# An antibody Fv against a Bacteroidales DUF3127 protein

A glutamate stands out on one strand of the target, a charged side chain between a leucine and a valine a little way off on either side. The target is a DUF3127 domain-containing protein from Bacteroidales, and the binder is an antibody Fv. Every structure and every change in binding described here is a prediction, not a measurement.

Target: MEIKGRIIHVLPLQEGVSKAGNPWKKQEYVLETEEQYPRKVCFNLFGDKVDQYPAAIGDDVTVSFDLESREFNGRWYTDVRAWKIEKSAPAAQAVPDMPPMPNDIPPFPPAPAAPDLAPSSTDDLPF

Starting design: VH: QVQLQQPGSELVRPGASVKLSCKASGYNFTVRLFHWVKQRPGQGLEWIGNIDRIFLIINYNEKFKRKATLTVDTSSNTAYMELSSLTSEDSAVYFCTVFARLYWGQGTSVTVSS VL: DVVMTQTPLSLPVSLGDQASISCRSSQSLVDFLGDNNLHWYLQKPGQSPKLLIYKASNRLSGVPDRFSGSGSGTDFTLKISRVEAEDLGVYFCSQDITLPYTFGGGTKLEIK

This is the structural model for those sequences.
């Protein structure tokens, strides 16, 4: 699945440790669509893809993603997991980083805290 | 594995400033959050704050907001913490830590003496 | 700020003893995923802290199975089933559910 839009937010990076003792990370972005009535989509990159596909506020992008839902306390939460970002007019230069570390199975996305729109948890939540 | 290199010690005078460094090296290309932690002799640990190496987003513990200034050199994987207006209460070991505080530097011992 | 209270402050043991360390928080450490954001560290003299247990009960790879963490909400326990010399040092609990992140005052595990 693909979606086009402009990056309007970069959320605080999430980090944690897998059960095998390997660090992991998750970067969330908010994209605004180019439709007549723009919609906001929060998507994330996980693990090595965080470094493979850097993005910045103001970038016009096409995001390739998968959907995965998980149940928590009788409610279903859908994760918008990106696996590719293509830029049409990059605001910053993408620079390849070091080779990725081996990862375990990535954790499921966090569930919302309450029925109302709760504030997002503090940055560095993986703990 | 990531290694965090910190200077072993700094001797400074009251009222001065000191800038501590933390250089990340190793296979991990993806160091993002650098956290700083203070430990006074024989005392517990205090979280000072963190900085994102890429987006430069900073969070401070309010207790340290007027004491510490966090910066990073993104090209060198090096984080810095500047401590200002030093007093004897700033004499401590200062650790940097990364990857959800999984990897720690060996700490820099700061001694403030007249 | 979330206050983390450890007991005891000092825990003298003989090698081979069981050890039990309590950590209590002034607020619940349960996040909206149901995870307990309580972590245990060991600091040996002259060394940096090392993570042992994350999210209350998850032992890090390479940490001996004589270490176990338990508890939920505000009340947590670290147990060592048979203390070895390498286990001596200061144990800290910590929380990272809310800023600022805070640590317990430490528990010194030492020989009688």
């Amino acid at each position: 699945m693909e979606i086009k839009g402009r990056i309007i937010h970069v959320l605080p990076l999430q980090e944690g440790v897998s059960k095998a003792g390997n660090p992991w990370k998750k970067q969330e972005y908010v994209l605004e669509t180019e439709e007549q009535y723009p919609r906001k989509v929060c998507f994330n990159l996980f693990g090595d893809k965080v470094d493979q596909y850097p993005a910045a506020i103001g970038d016009d992008v096409t995001v390739s993603f998968d959907l995965e839902s998980r149940e928590f306390n009788g409610r279903w939460y859908t994760d918008v997991r990106a696996w590719k970002i293509e830029k049409s007019a990059p605001a910053a230069q993408a620079v390849p980083d070091m080779p990725p570390m081996p990862n375990d199975i990535p954790p499921f996305p966090p569930a919302p805290a309450a029925p109302d729109l709760a504030p997002s948890s503090t940055d560095d939540l993986p703990f | 594995q990531v290694q965090l290199q910190q200077p072993g010690s700094e001797l400074v005078r009251p009222g001065a400033s000191v800038k501590l460094s933390c250089k990340a090296s190793g296979y991990n290309f993806t160091v993002r959050l650098f956290h700083w932690v203070k430990q006074r002799p024989g005392q517990g640990l205090e979280w000072i704050g963190n900085i994102d190496r890429i987006f430069l987003i900073i969070n401070y513990n309010e207790k340290f907001k007027r004491k510490a200034t966090l910066t990073v050199d993104t090209s060198s994987n090096t984080a810095y913490m500047e401590l200002s207006s030093l007093t004897s209460e700033d004499s401590a070991v200062y650790f940097c830590t990364v990857f959800a505080r999984l990897y720690w530097g060996q700490g820099t011992s700061v001694t403030v003496s007249s | 700020d979330v206050v983390m209270t450890q007991t005891p402050l000092s825990l003298p043991v003989s090698l081979g003893d069981q050890a039990s360390i309590s950590c209590r928080s002034s607020q619940s450490l349960v996040d909206f995923l149901g995870d307990n954001n309580l972590h245990w560290y060991l600091q040996k003299p002259g060394q940096s802290p090392k993570l042992l247990i994350y999210k209350a009960s998850n032992r890090l790879s390479g940490v001996p199975d004589r270490f176990s963490g338990s508890g939920s909400g505000t009340d947590f326990t670290l147990k060592i089933s048979r203390v070895e010399a390498e286990d001596l040092g200061v144990y800290f609990c910590s929380q990272d559910i809310t800023l600022p992140y805070t640590f317990g005052g430490g528990t010194k595990l030492e020989i009688k």

Numbering runs sequentially along each chain. Binder residues are marked heavy or light, and each mutant is compared with the baseline, the best design so far.

## The CDR3 loops and heavy CDR1

What happens with heavy leucine 102 to phenylalanine, together with light tyrosine 101 to phenylalanine? The leucine rests on target Val17 and Pro23, while the tyrosine only grazes target Asp123. Computed binding goes down sharply. The model cannot place the mutant reliably. A rigid ring may be too bulky against Val17 and Pro23, though the lost tyrosine hydroxyl could also matter.

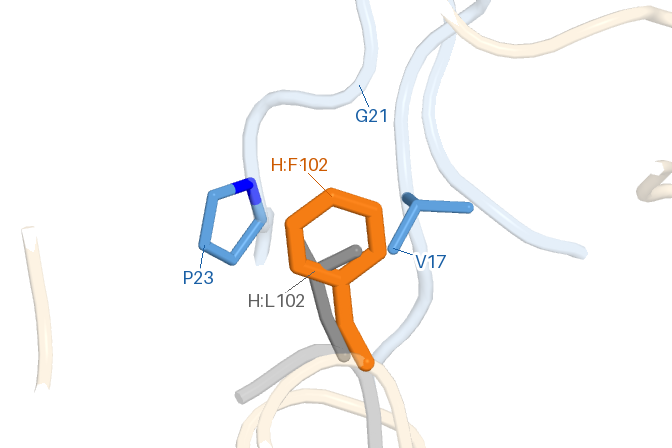
Heavy leucine 102 to phenylalanine near target Val17, Gly21 and Pro23, with the old side chain gray, the new one orange and target residues blue. These views use one predicted model apiece and draw its polar contacts as dashes; the discussion ignores those that don't recur across predictions.

How about heavy glycine 26 to glutamine with heavy arginine 101 to asparagine? The glycine has no lasting contact, and the arginine forms a salt bridge with target Asp124. The calculation strongly disfavors the pair. No dependable pose emerges, perhaps because a positive charge is gone or because heavy CDR1 needs glycine's flexibility.

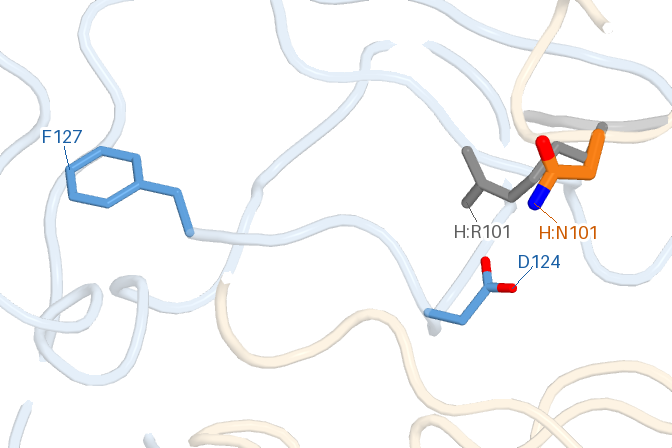
Heavy arginine 101 to asparagine, with target Asp124 and Phe127.

## Light CDR1 and heavy CDR2

What follows from light leucine 33 to asparagine and light leucine 99 to alanine? The first leucine lies against target Pro110, and the second has no regular partner. The modelled interface improves, and this mutant becomes the baseline. The pose shifts, with light Asn33 brushing target Arg70 and Phe108 and light Ala99 making no stable contact. A polar side chain may suit this partly exposed spot, but such faint contacts do not explain the gain.

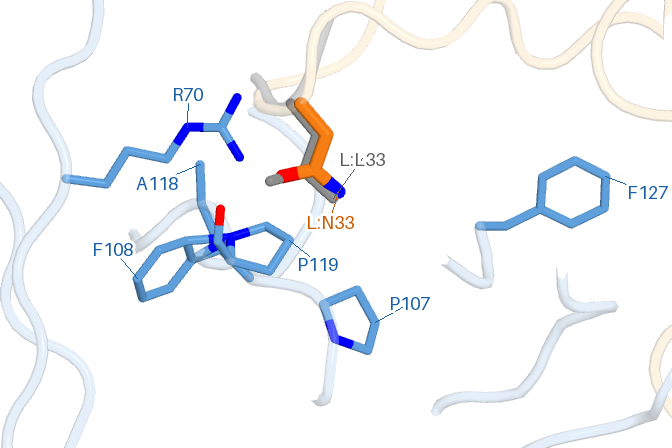
Light leucine 33 to asparagine, with the old binder laid onto the new pose, near target Arg70, Phe108, Ala118 and Pro119.

Next, what of heavy threonine 30 to tyrosine with heavy aspartate 52 to leucine? The threonine shares a backbone hydrogen bond with target Lys25, and the aspartate just reaches target Leu13 and Gln27. By the model, this mutant is far less likely to bind. Its placement is uncertain. The ring might crowd Lys25, or leucine might fail to replace the aspartate's polar interactions.

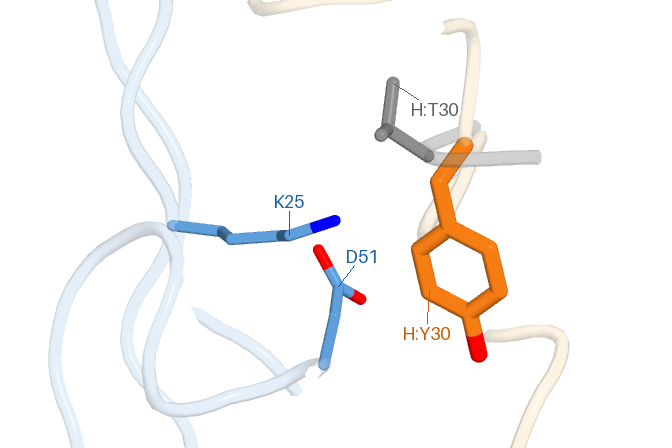
Heavy threonine 30 to tyrosine, overlaid on the earlier pose, with target Lys25 and Asp51.

What does heavy asparagine 59 to aspartate do alone? The asparagine skims target Pro12. The substitution is predicted to be advantageous and joins the baseline. The pose moves, and heavy Asp59 has no persistent target contact. Since the shape hardly changes, an indirect effect of charge is plausible, but the contacts offer no explanation.

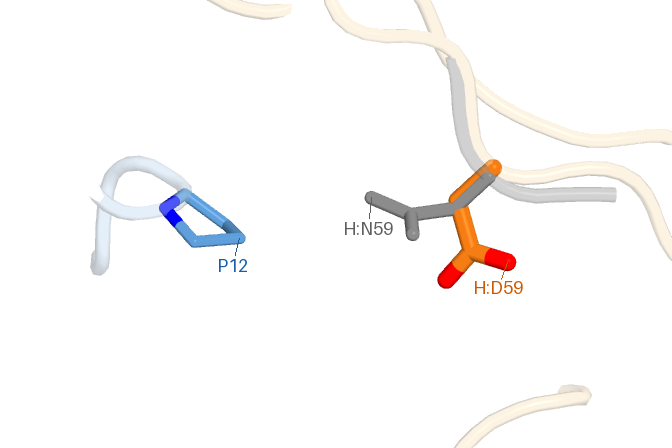
Heavy asparagine 59 to aspartate, beside target Pro12.

And heavy aspartate 52 to serine, also alone? The aspartate now has only a glancing contact with target Leu13. The modelled interface deteriorates badly. No trustworthy pose remains, and this time a single substitution is responsible. Both leucine and serine remove the carboxylate, which may hold the binder's loops in shape.

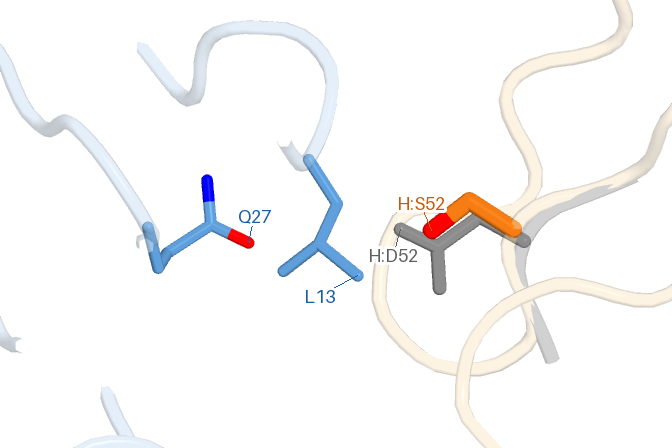
Heavy aspartate 52 to serine, overlaid on the earlier pose, with target Leu13 and Gln27.

What comes of heavy leucine 33 to arginine with light phenylalanine 32 to leucine? The leucine sits against target Leu13 and Glu15, and the phenylalanine against target Phe72, Pro115, Asp116 and Leu117. The pair is predicted to be very damaging. The model settles on no clear arrangement. Arginine could in principle pair with Glu15, but it may not fit a leucine's space, and the lost ring may leave a nonpolar patch poorly covered.

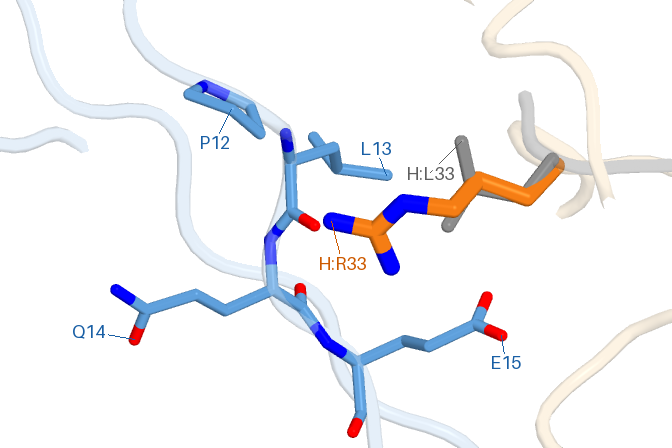
Heavy leucine 33 to arginine, overlaid on the earlier pose, with target Pro12, Leu13, Gln14 and Glu15.

## Around target Val10 and Lys19

What if we combine heavy isoleucine 57 to tyrosine with light tyrosine 54 to valine? The isoleucine hardly reaches target Val10 and Pro12. The tyrosine, a framework residue, covers target Val17, Ser18 and Lys19 and hydrogen-bonds to the backbone of the last two. Computed binding goes up greatly, and both substitutions enter the baseline.

In the shifted pose, heavy Tyr57 lies along target Val10, Leu11 and Pro12 and hydrogen-bonds to the Val10 backbone. Light Val54 keeps contact with Val17 and Lys19, while Lys19 gains a salt bridge with light Asp35 and packing from light Lys55. The new ring probably covers surface that isoleucine misses, and the smaller valine may make room around Lys19. Their shares cannot be separated.

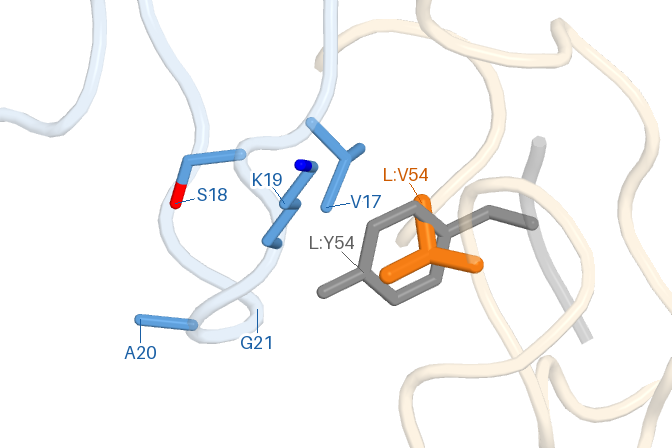
Light tyrosine 54 to valine, with target Val17, Ser18, Lys19, Ala20 and Gly21.

How does light isoleucine 97 to proline fare? The isoleucine makes no consistent target contact. Computed binding stays about level, so the baseline stands. The proline is also out of contact, while light Leu51 picks up target Val17 and heavy Tyr57 lets go of target Leu11. Light CDR3 seems able to accept a stiffer backbone here.

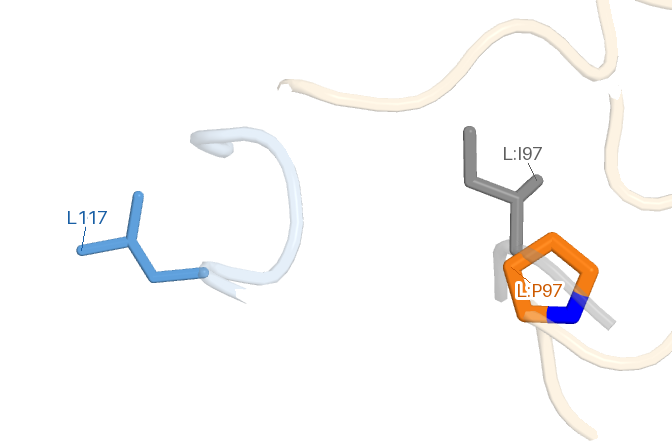
Light isoleucine 97 to proline, with target Leu117.

What about heavy phenylalanine 55 to leucine with light aspartate 35 to asparagine? The phenylalanine touches target Val10 and Gln27, and the aspartate holds the salt bridge with target Lys19. The pair is predicted to be tolerated, with no gain to keep. Heavy Leu55 retains only Val10, and light Asn35 hydrogen-bonds to Lys19 and touches target Asp124. Heavy Leu102 gains target Val17, while heavy Tyr57 loses its packing on Val10 and Leu11. A neutral polar partner apparently serves Lys19 well enough.

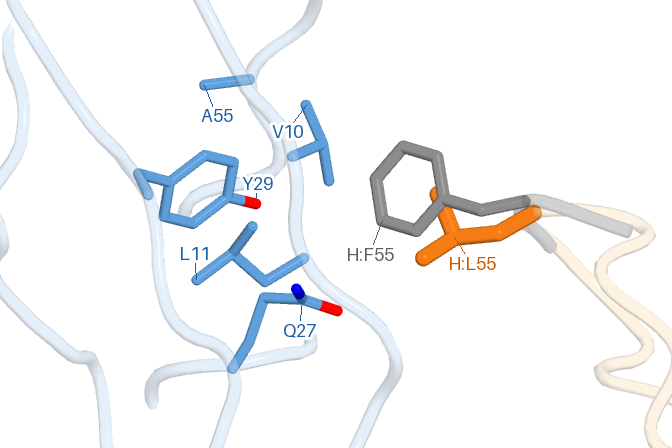
Heavy phenylalanine 55 to leucine, with target Val10, Leu11, Gln27, Tyr29 and Ala55.

Now, what is the effect of heavy tyrosine 57 to threonine with light leucine 60 to methionine? The tyrosine spans target Val10 to Pro12, with its hydrogen bond, and the leucine is at the edge of target Gly21. The calculation disfavors this mutant. The pose changes, heavy Thr57 has no lasting contact, and heavy Phe55 loses target Gln27, although light Met60 settles onto Gly21. Threonine is probably too short, like the original isoleucine, but the methionine could contribute to the decline.

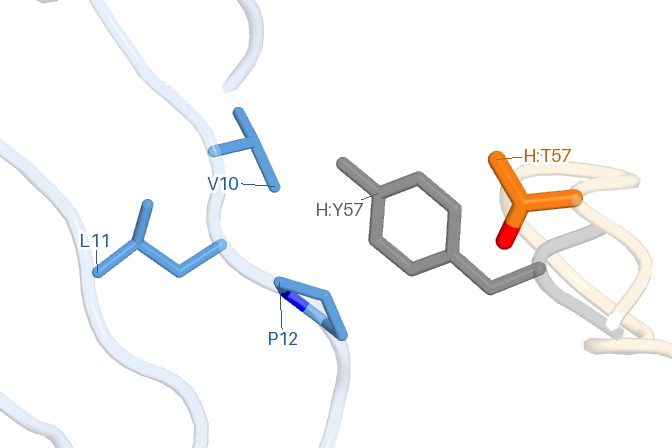
Heavy tyrosine 57 to threonine, with target Val10, Leu11 and Pro12.

Where does heavy phenylalanine 55 to isoleucine lead? Again the ring starts against target Val10 and Gln27. By the model, the mutant is about as likely to bind, and it is not adopted. The pose shifts, and isoleucine, like leucine, keeps only Val10. Nonpolar contact with that valine appears sufficient, with no need for a ring.

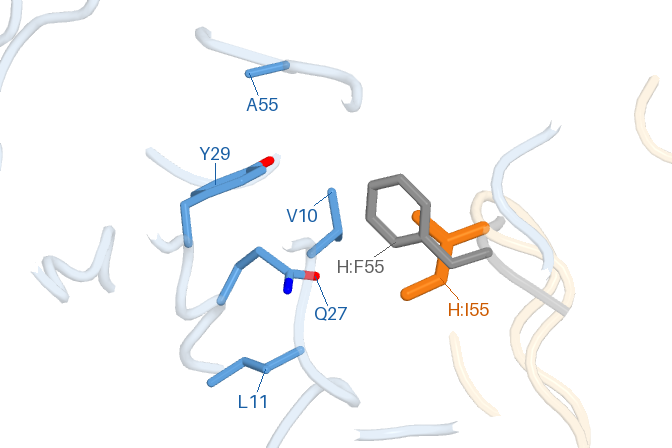
Heavy phenylalanine 55 to isoleucine, with target Val10, Leu11, Gln27, Tyr29 and Ala55.

## Around target Glu15 and Lys25

What happens with heavy alanine 100 to serine and light asparagine 33 to glycine? The alanine nestles against target Glu15 and Gly16, with a backbone hydrogen bond to Glu15. In this baseline, the asparagine hydrogen-bonds to the backbone of target Ala118 and Pro119. Computed binding goes down. The pose shifts, and heavy Ser100 preserves the alanine's contacts, but light Gly33 merely grazes target Arg70. The lost hydrogen bonds are the likelier cause, though serine's hydroxyl may also carry a cost.

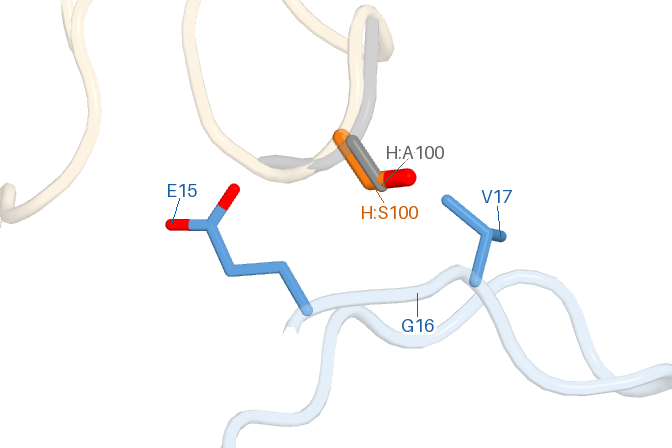
Heavy alanine 100 to serine, with target Glu15, Gly16 and Val17.

How do heavy arginine 101 to lysine and heavy leucine 102 to isoleucine behave together? The arginine now forms a salt bridge with target Glu15, and the leucine rests on target Pro23. The modelled interface is about as good as before, and the baseline stays. Heavy Lys101 has no stable partner, heavy Ile102 touches target Val17 as well as Pro23, and light Val54 loses target Lys19. The salt bridge seems dispensable when the charge remains, or the added packing compensates.

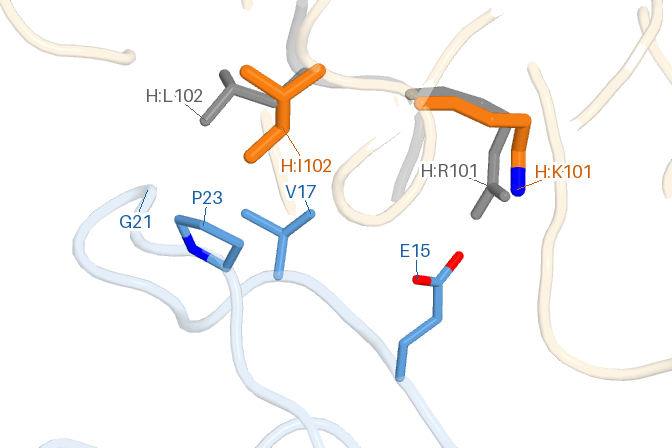
Heavy leucine 102 to isoleucine and heavy arginine 101 to lysine, with target Glu15, Val17, Gly21 and Pro23.

What results from heavy threonine 30 to serine with light aspartate 31 to glutamate? The threonine has its backbone hydrogen bond with target Lys25 and leans on target Asp51, while the aspartate brushes target Phe72. The calculation is roughly indifferent, so neither is kept. In a shifted pose, heavy Ser30 retains the hydrogen bond but loses Asp51, light Glu31 has no regular contact, and light Leu51 gains target Val17. The threonine's methyl group appears to matter little.

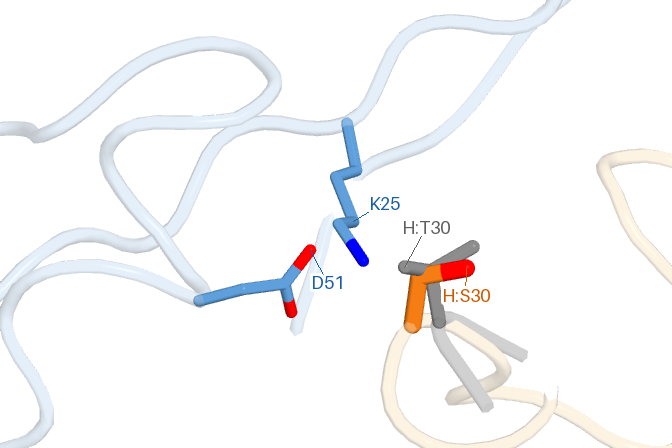
Heavy threonine 30 to serine, with target Lys25 and Asp51.

## The whole interface

The best design carries heavy isoleucine 57 to tyrosine and asparagine 59 to aspartate, plus light leucine 33 to asparagine, tyrosine 54 to valine and leucine 99 to alanine. By the model, it is far more likely to bind than the start, and its interface is predicted with confidence.

Final design: VH: QVQLQQPGSELVRPGASVKLSCKASGYNFTVRLFHWVKQRPGQGLEWIGNIDRIFLYIDYNEKFKRKATLTVDTSSNTAYMELSSLTSEDSAVYFCTVFARLYWGQGTSVTVSS VL: DVVMTQTPLSLPVSLGDQASISCRSSQSLVDFNGDNNLHWYLQKPGQSPKLLIVKASNRLSGVPDRFSGSGSGTDFTLKISRVEAEDLGVYFCSQDITAPYTFGGGTKLEIK

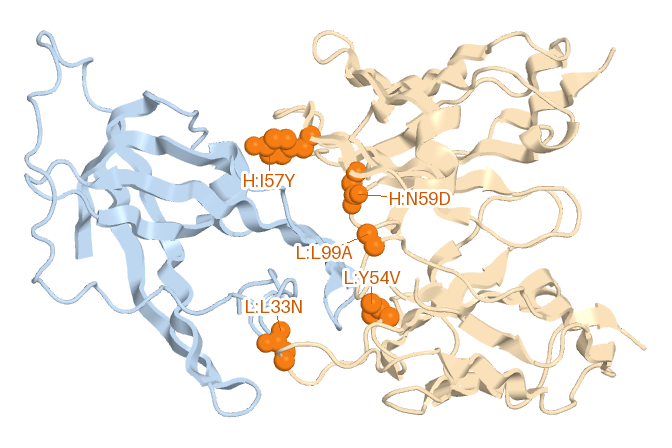
The final complex, with the target pale blue, the binder pale orange and side chains that differ from the start as orange spheres.

What does this target want? The predictions favor a heavy chain that covers the target from Val10 to Gly16, with tyrosine at heavy 57, a nonpolar side chain at heavy 55 and leucine at heavy 33. Target Glu15 is held by heavy His35, Ala100 and Arg101, and target Gln27 by heavy Arg32. Heavy Phe99 and an aliphatic residue at heavy 102 cover target Pro23, while a small residue at heavy 30 suits Lys25. Aspartate is favored at heavy 52 and 59 despite little direct contact.

On the light chain, the predictions favor valine at 54 and a polar partner at 35 for target Lys19, with phenylalanine at 32 and asparagine at 33 against the target's proline-rich tail.

The clearest thing to avoid is replacing heavy Asp52. Paired substitutions also argue, less certainly, against rings at heavy 30 or 102, arginine at heavy 33, an uncharged heavy 101, and smaller side chains at heavy 57, light 32 or light 33.